Computed changes to a nanobody against a bacterio-opsin activator

The target is the bacterio-opsin activator from Natrialbaceae, and the chain used here may be only one domain of it. Its sequence is: MELTTQDSNRLRIEFQTEPIGVLEALNSALSVSAQIELDNVLPGATDGQWLEFFTITAPEVSNLVPILDEIGRIEPVFVQPASSISNTFYVLTFINGHEPRPTAILLAHDAVPHRIIVQDQDMTIVASVTSWQKLKTLAEAIERQHRSFELVGVTETNEMSFPLGGSILKYNLQGKLTPEQLTIIETAYQCGYFEVPQQATAEDVAQELDICQSTLSEQLRNAQNAVWNVLFGDRIR

The binder is a nanobody, a single antibody domain of 113 residues, numbered here straight along the chain rather than by an antibody scheme. Its starting sequence is: QVQLQESGGGLVQPGGSLRLSCAASGTTVGTNAMGWYRQAPGKERELVASIFWKDQPTYAESVEGRFTISRDNVKNTLYLQMNSLKPEDTAMYYCRDQDTRSWGQGTQVTVSS

This is the structural model for those sequences.
Amino acid sequence: MELTTQDSNRLRIEFQTEPIGVLEALNSALSVSAQIELDNVLPGATDGQWLEFFTITAPEVSNLVPILDEIGRIEPVFVQPASSISNTFYVLTFINGHEPRPTAILLAHDAVPHRIIVQDQDMTIVASVTSWQKLKTLAEAIERQHRSFELVGVTETNEMSFPLGGSILKYNLQGKLTPEQLTIIETAYQCGYFEVPQQATAEDVAQELDICQSTLSEQLRNAQNAVWNVLFGDRIR
Amino acid sequence: QVQLQESGGGLVQPGGSLRLSCAASGTTVGTNAMGWYRQAPGKERELVASIFWKDQPTYAESVEGRFTISRDNVKNTLYLQMNSLKPEDTAMYYCRDQDTRSWGQGTQVTVSS
């Protein structure tokens, strides 16, 4: 019987609950279309202080600093646009240790967080737990705090993802390209140029960008090469 | 002692449907985390559907929208309704009580033209 082998696999779970602490404050300060991802949590220099990293997408916001400055629970250190064409920002901030933290709740139940995403009053958590019993105790603990627990998915796996930071790769790639390069690739992607079968020709994409086709062909190749250089070309630095 | 007995497997054409049942004794289907697993030849056993916290079902991506897990607490029976079956759904299907870690013996589902 293979029960012992199956019982040693971890559970990768996805669930929804209400945002808490600083994530609730950030969500309340932004529109329902905004998305906040917690990318990393580090202890600060003094006891009870935490340093947290967020990726915040706020489509209607050109400057996030005034919004963050009105939140008294945080002390922003660094706010930087992640790309020139998206309304996405990297945020690094100190947080007082008295704020409830979803990572603390997860770790108290031996759950390893992989993604913590807040949008429109929903906090979606992807995490790993070691057993169904641990999952049950986590769900009970969240509901004991008068918050919902809605299990969205479960997968058994023996693979472990990196804790947190799932969106950083995407936005680091975007930050290495010029605004023009990003616009060209995104337009081609949205038109379906890269699909099989192709949903848009080079001429269709050029028309959308209001440029001639020969200019598109050159600029698209340059933009694609920049993407591949990020992926494969690390010998320079 | 926990006993789980699957039934309802068989041979079906692509696009067809089957309903699997898992009759349980020595445990309570209505309060425990319950799941359906499958194992195709040469592959690892995978969780296909679960029902757990407040009857919230979850599904593997490969079966989402086609399979439905449910339970009847009076009959102490777990079900898997399988619609729009594909050849890749061919596998031995197992019922599991996640709380007791008990397995059924399995029922074969074969989808072929």
């Amino acid at each position: 019987m293979e029960l012992t082998t199956q019982d040693s696999n971890r559970l990768r779970i996805e669930f929804q609950t209400e945002p808490i602490g600083v994530l609730e404050a950030l969500n309340s300060a932004l529109s329902v279309s905004a998305q906040i991802e917690l990318d990393n949590v580090l202890p600060g220099a003094t006891d009870g202080q935490w340093l947290e990293f967020f990726t915040i997408t706020a489509p209607e916001v050109s400057n996030l600093v005034p919004i963050l400055d009105e939140i008294g629970r945080i002390e922003p250190v660094f706010v930087q646009p992640a790309s020139s064409i998206s309304n996405t920002f990297y945020v690094l901030t100190f947080i007082n240790g008295h704020e409830p933290r979803p990572t603390a709740i997860l770790l108290a139940h031996d759950a390893v967080p992989h993604r913590i995403i807040v949008q429109d009053q929903d906090m979606t958590i992807v995490a790993s737990v070691t057993s169904w019993q641990k999952l049950k105790t986590l769900a009970e603990a969240i509901e004991r705090q008068h918050r919902s627990f809605e299990l969205v998915g479960v997968t058994e796996t023996n693979e472990m993802s990196f804790p947190l930071g799932g969106s950083i790769l995407k936005y680091n790639l975007q930050g290495k390209l010029t605004p023009e390069q990003l616009t060209i690739i995104e337009t081609a992607y949205q038109c379906g140029y890269f699909e099989v079968p192709q949903q848009a020709t080079a001429e269709d994409v050029a028309q959308e960008l209001d440029i001639c086709q020969s200019t598109l062909s050159e600029q698209l190749r340059n933009a694609q090469n920049a993407v591949w250089n990020v992926l494969f070309g690390d010998r320079i630095r | 002692q926990v006993q789980l007995q699957e039934s309802g497997g068989g041979l079906v054409q692509p696009g067809g449907s089957l309903r699997l049942s898992c009759a349980a004794s020595g445990t309570t289907v209505g309060t425990n985390a319950m799941g359906w697993y499958r194992q195709a030849p040469g592959k690892e056993r995978e969780l296909v559907a679960s029902i757990f916290w407040k009857d919230q079902p979850t599904y593997a991506e490969s079966v989402e929208g086609r399979f439905t897990i449910s339970r009847d607490n009076v009959k102490n029976t777990l079900y898997l309704q399988m619609n729009s079956l594909k050849p890749e759904d061919t596998a031995m299907y197992y019922c599991r009580d996640q709380d007791t870690r008990s397995w059924g013996q399995g029922t074969q589902v074969t989808v072929s033209s």

The site on the target has two main parts. One is helical and presents W132, L135, K136, A139, E140 and E143. The other is a strand running through E150, L151, V152, G153, V154 and E156, with F149 in the loop just before it. D7 adds an acidic point at the edge. The surface therefore mixes greasy patches with charges of both signs.

In the starting model, the binder's CDR2 does much of the work. F52 rests against the target's L135, K136 and L151, while W53 covers A139, E140, E143 and F149. K54 forms a salt bridge with E143, and the Q56 side chain hydrogen-bonds to the backbone of F149 and L151. From CDR1, A33 touches W132. From CDR3, R96 pairs with D7 and D99 lies near Q133. In the framework, L47 meets W132 and V154, and Y37 hydrogen-bonds to E156.

All structures and all binding outcomes below come from computer models, not from laboratory measurements. Each step makes one change to the reference, the best design so far. A change predicted to improve binding joins the reference; otherwise the reference stays as it is. D99->S means that aspartate 99 of the binder becomes serine.

The first step is D99->S, in CDR3. The variant is predicted to bind more weakly than the starting design, so the reference is unchanged. D99 uses its backbone to hydrogen-bond to the target's Q133, and S99 keeps no lasting contact there. Elsewhere, F52 loses L151, T58 loses V152, and the salt bridge between R96 and D7 disappears. Serine also removes a negative charge close to the target's K136, which may be part of the cost.

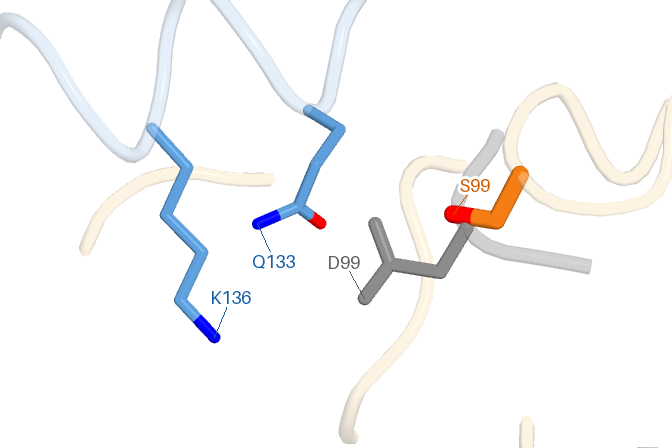
D99->S in close-up, with the old side chain in gray, the new one in orange and the target's Q133 and K136 in blue. The close-ups each come from a single predicted structure, whose polar contacts are dashed; the text goes by what most predictions agree on, which may be fewer bonds.

The next step is A33->V, in CDR1. It is computed to be neutral, and the reference remains the starting design. Both A33 and V33 touch the target's W132, so the main contact at this position is kept. Nearby, F52 gains A139 and F149, while W53 loses F149 and Q56 loses E150. Valine is only slightly larger than alanine, and the gains and losses around it may roughly cancel.

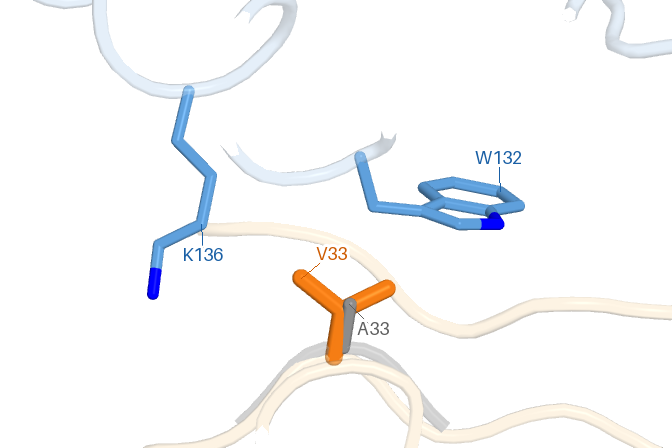
A33->V in close-up, with the target's W132 and K136.

D99->E returns to the CDR3 position, again starting from the original design. This variant is predicted to bind about as well as the reference, which is not replaced. The backbone hydrogen bond from D99 to Q133 is lost, but E99 reaches the target's K136 and forms a salt bridge with it. The backbone of T31 also gains a hydrogen bond to K136, and F52 gains A139, while T58 loses V152. Glutamate keeps the negative charge that serine lacks, which plausibly explains why it is tolerated.

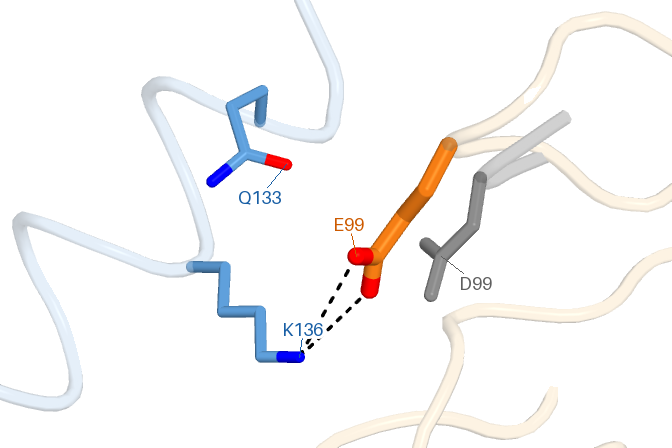
D99->E in close-up, with the target's Q133 and K136.

W53->L, in CDR2, comes next. It is computed to be favorable, and L53 becomes part of the reference. The contacts alone would not have foretold this. W53 touches A139, E140, E143 and F149 and hydrogen-bonds to E143, whereas L53 touches only K136. The salt bridge between R96 and D7 is lost as well. On the other side of the ledger, F52 now reaches A139 and F149. One possible reading is that the smaller leucine leaves more room for F52, but the contacts do not settle the matter.

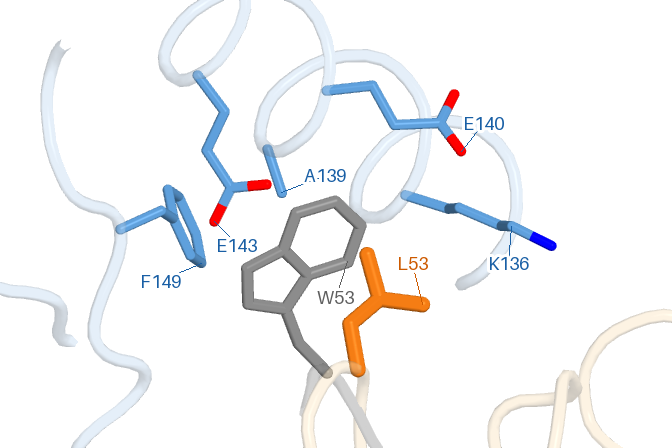
W53->L in close-up, with the target's K136, A139, E140, E143 and F149.

With L53 in place, the following step is S50->Q, at the start of CDR2. The result is predicted to bind much more weakly, and S50 stays. The small S50 sits against the target's W132. Q50 touches W132 and V154, so it gains a contact of its own, but L47 loses V154 and L53 loses K136. The likely problem is size: a longer, polar side chain appears to displace greasy neighbors.

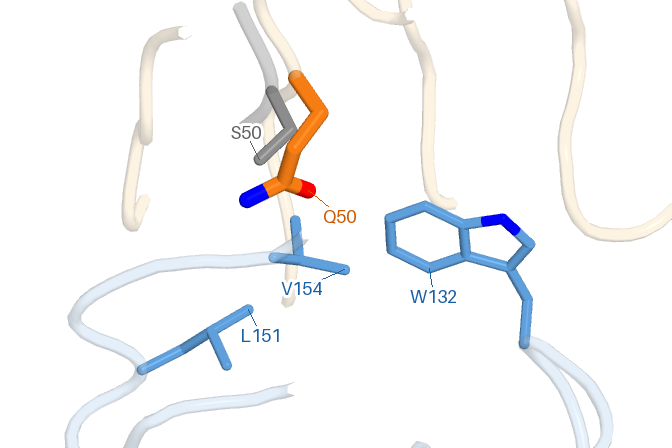
S50->Q in close-up, with the target's W132, L151 and V154.

L53->D tests the newly changed position with an acid. It is computed to be unfavorable, so L53 is kept. Leucine's contact with the target's K136 disappears, and D53 lies close to E143, which carries the same negative charge. Repulsion between the two acids is a reasonable explanation, along with the loss of a greasy side chain.

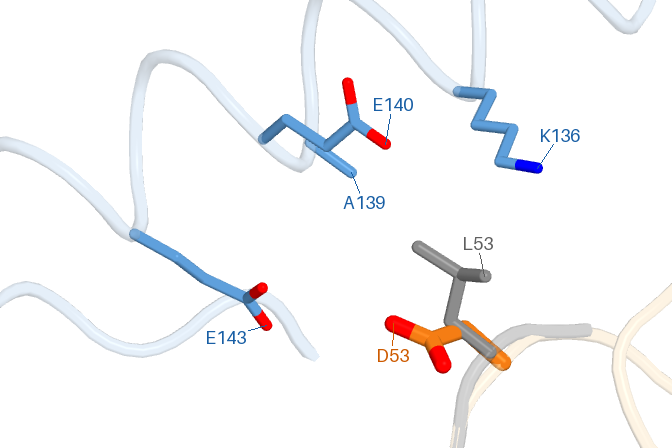
L53->D in close-up, with the target's K136, A139, E140 and E143.

Q56->I, later in CDR2, trades a polar side chain for a greasy one of moderate size. The variant is predicted to bind far more weakly than the reference, which keeps Q56. In the models compared at this step, neither residue does more than graze the strand: Q56 lies near E150 and L151, I56 near F149 and L151. F52 also loses its contact with F149. These light contacts do not explain so large a drop. The starting model offers a clue, since there the Q56 side chain hydrogen-bonds to the strand's backbone, something isoleucine's side chain cannot do.

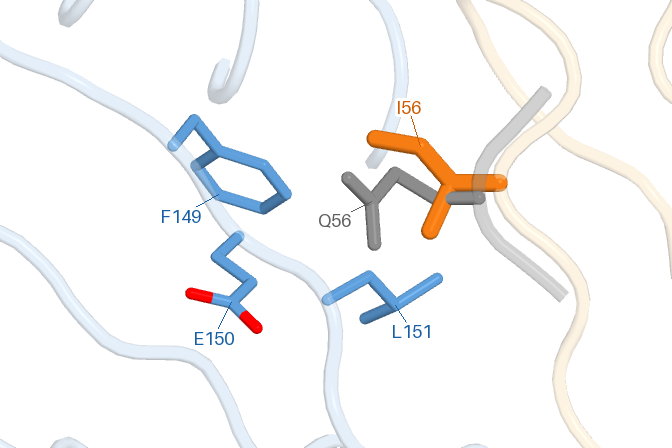
Q56->I in close-up, with the target's F149, E150 and L151.

A33->V now appears a second time, on a reference that carries L53 instead of W53. Here it is predicted to bind more tightly, and V33 joins L53 in the reference. A33 touches W132 alone, while V33 touches both W132 and K136. The salt bridge between R96 and D7 is also present again. Valine offers a little more greasy surface than alanine, which may help now that its surroundings differ. The same change was neutral beside W53, a reminder that an outcome belongs to a change in its context.

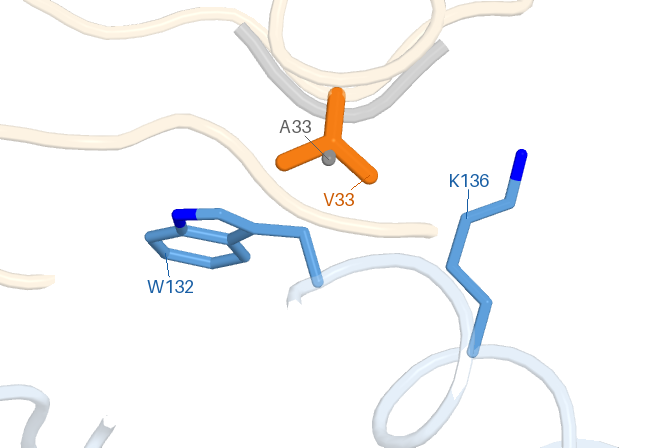
A33->V in close-up on the L53 background, with the target's W132 and K136.

F52->R puts a long, positively charged side chain at the center of CDR2. It is computed to be strongly unfavorable, and F52 remains. In the reference, F52 lies among the target's W132, L135, K136, A139, F149 and L151, the broadest set of contacts in this binder. The model cannot place the arginine variant reliably, so its contacts cannot be read. A charged group is probably a poor replacement for an aromatic ring in a mostly greasy pocket, and K136 nearby has the same charge.

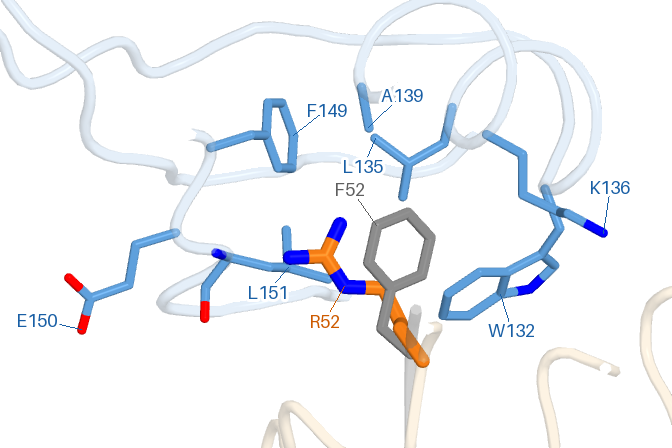
F52->R in close-up, with the variant laid onto the earlier design's pose and the target's W132, L135, K136, A139, F149, E150 and L151.

D99->G removes the side chain at that CDR3 position altogether. The variant is predicted to bind more weakly, so D99 stays. In the current reference, D99 forms a salt bridge with the target's K136; G99 makes no lasting contact. V33 also loses K136, F52 loses W132, and R96 loses D7. As with serine, the missing negative charge is the simplest explanation.

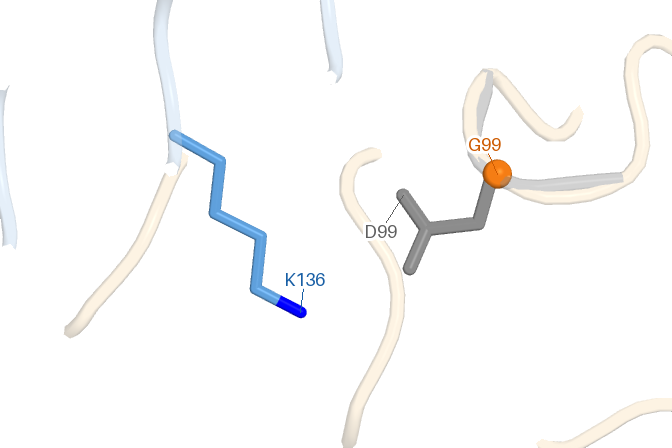
D99->G in close-up, with the target's K136.

K54->V, in CDR2, replaces a positive charge with a small greasy side chain. It is predicted to weaken binding greatly, and the reference keeps K54. K54 forms a salt bridge with the target's E143, while V54 has no lasting contact, and V33 loses K136 as well. Valine carries no charge to pair with E143, which probably accounts for much of the drop.

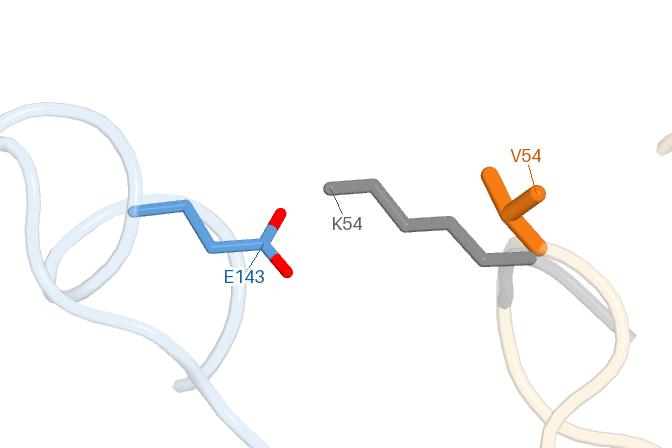
K54->V in close-up, with the target's E143.

F52->H keeps a ring at position 52 but makes it smaller and more polar. The outcome is computed to be much worse, and F52 is retained. H52 touches only L151 of the six target residues that F52 reaches. The whole pose shifts, V33 loses K136, and Q56 loses its hydrogen bond to the backbone of L151. Histidine seems too small and too polar to fill the space that phenylalanine occupies.

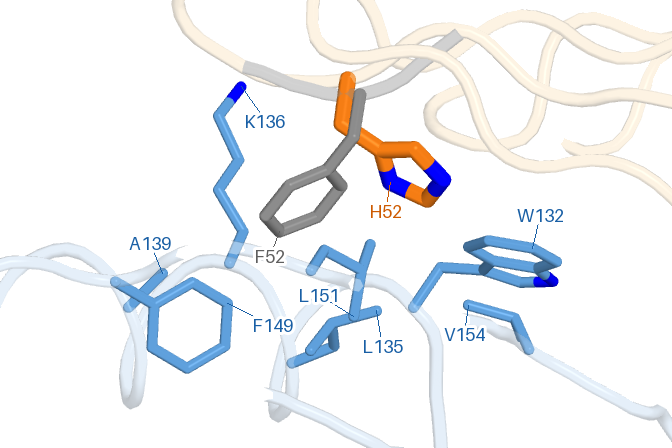
F52->H in close-up, with the target's W132, L135, K136, A139, F149, L151 and V154.

F52->Y is the gentlest change at this position, adding a single hydroxyl group to the ring. Even so, the variant is predicted to bind much more weakly, and F52 stays. Y52 keeps L135, F149 and L151 but loses W132, K136 and A139. V33 loses K136 and R96 loses D7, while Q56 gains E150. The added polar group may sit badly among greasy neighbors, though the size of the drop is more than these contacts can explain.

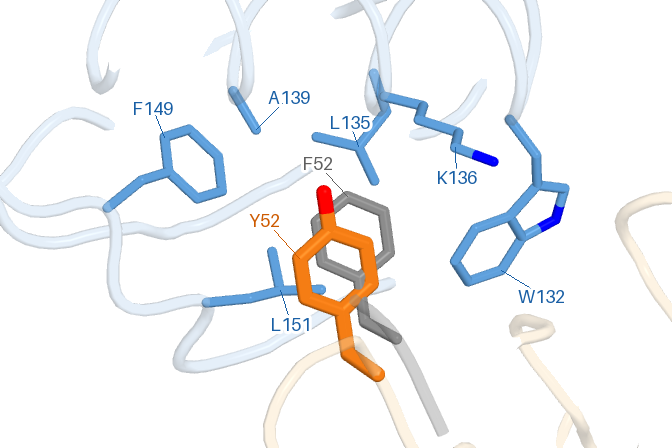
F52->Y in close-up, with the target's W132, L135, K136, A139, F149 and L151.

R101->K, near the end of CDR3, swaps one positively charged residue for another. It is computed to make essentially no difference, and R101 is kept. Neither side chain has a lasting contact with the target, so there is little at this position for the change to disturb.

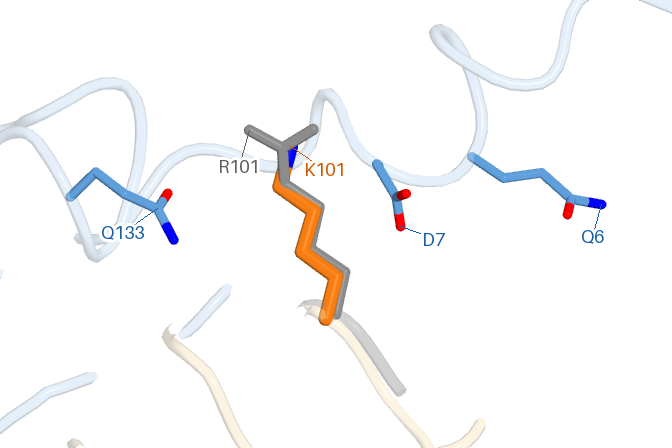
R101->K in close-up, with the target's Q6, D7 and Q133.

The best design overall is the starting nanobody with W53->L and A33->V, and it is predicted to bind more tightly than the start. Its sequence is: QVQLQESGGGLVQPGGSLRLSCAASGTTVGTNVMGWYRQAPGKERELVASIFLKDQPTYAESVEGRFTISRDNVKNTLYLQMNSLKPEDTAMYYCRDQDTRSWGQGTQVTVSS

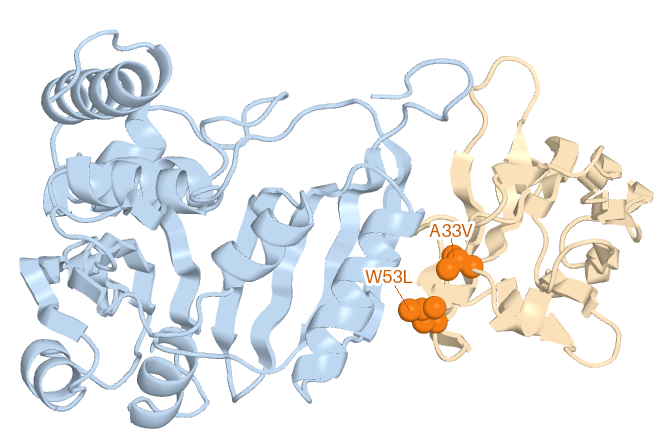
The whole complex, with the target in pale blue, the binder in pale orange, and the side chains that differ from the start, V33 and L53, as orange spheres.

What does this target want from a binder? The predictions favor a greasy aromatic side chain at position 52, set between the helix and the strand. Phenylalanine suits it, while arginine, histidine and even tyrosine are each computed to cost a great deal. Beside it, position 53 favors leucine over tryptophan, and an acid there should be avoided because E143 is close. Position 54 favors a positive charge to pair with E143; valine does not replace it.

Position 56 favors glutamine, whose side chain can hydrogen-bond to the strand's backbone, over greasy isoleucine. Position 50 favors a small residue such as serine, since glutamine appears to crowd its neighbors. Position 33 favors valine against W132 and K136, but the gain was predicted only once L53 was present. Position 99 favors a negative charge near K136: aspartate is kept, glutamate was neutral in the original background, and serine and glycine both fell short.

Some positions remain open. The contacts of Y37, L47, R96 and Q98 look useful in the final model, but none of these residues was changed, so their value is untested. The salt bridge between R96 and D7 was even absent when W53->L was predicted to help. The broader lesson is to match greasy with greasy and charge with opposite charge, and to retest a neutral change once its neighbors have changed.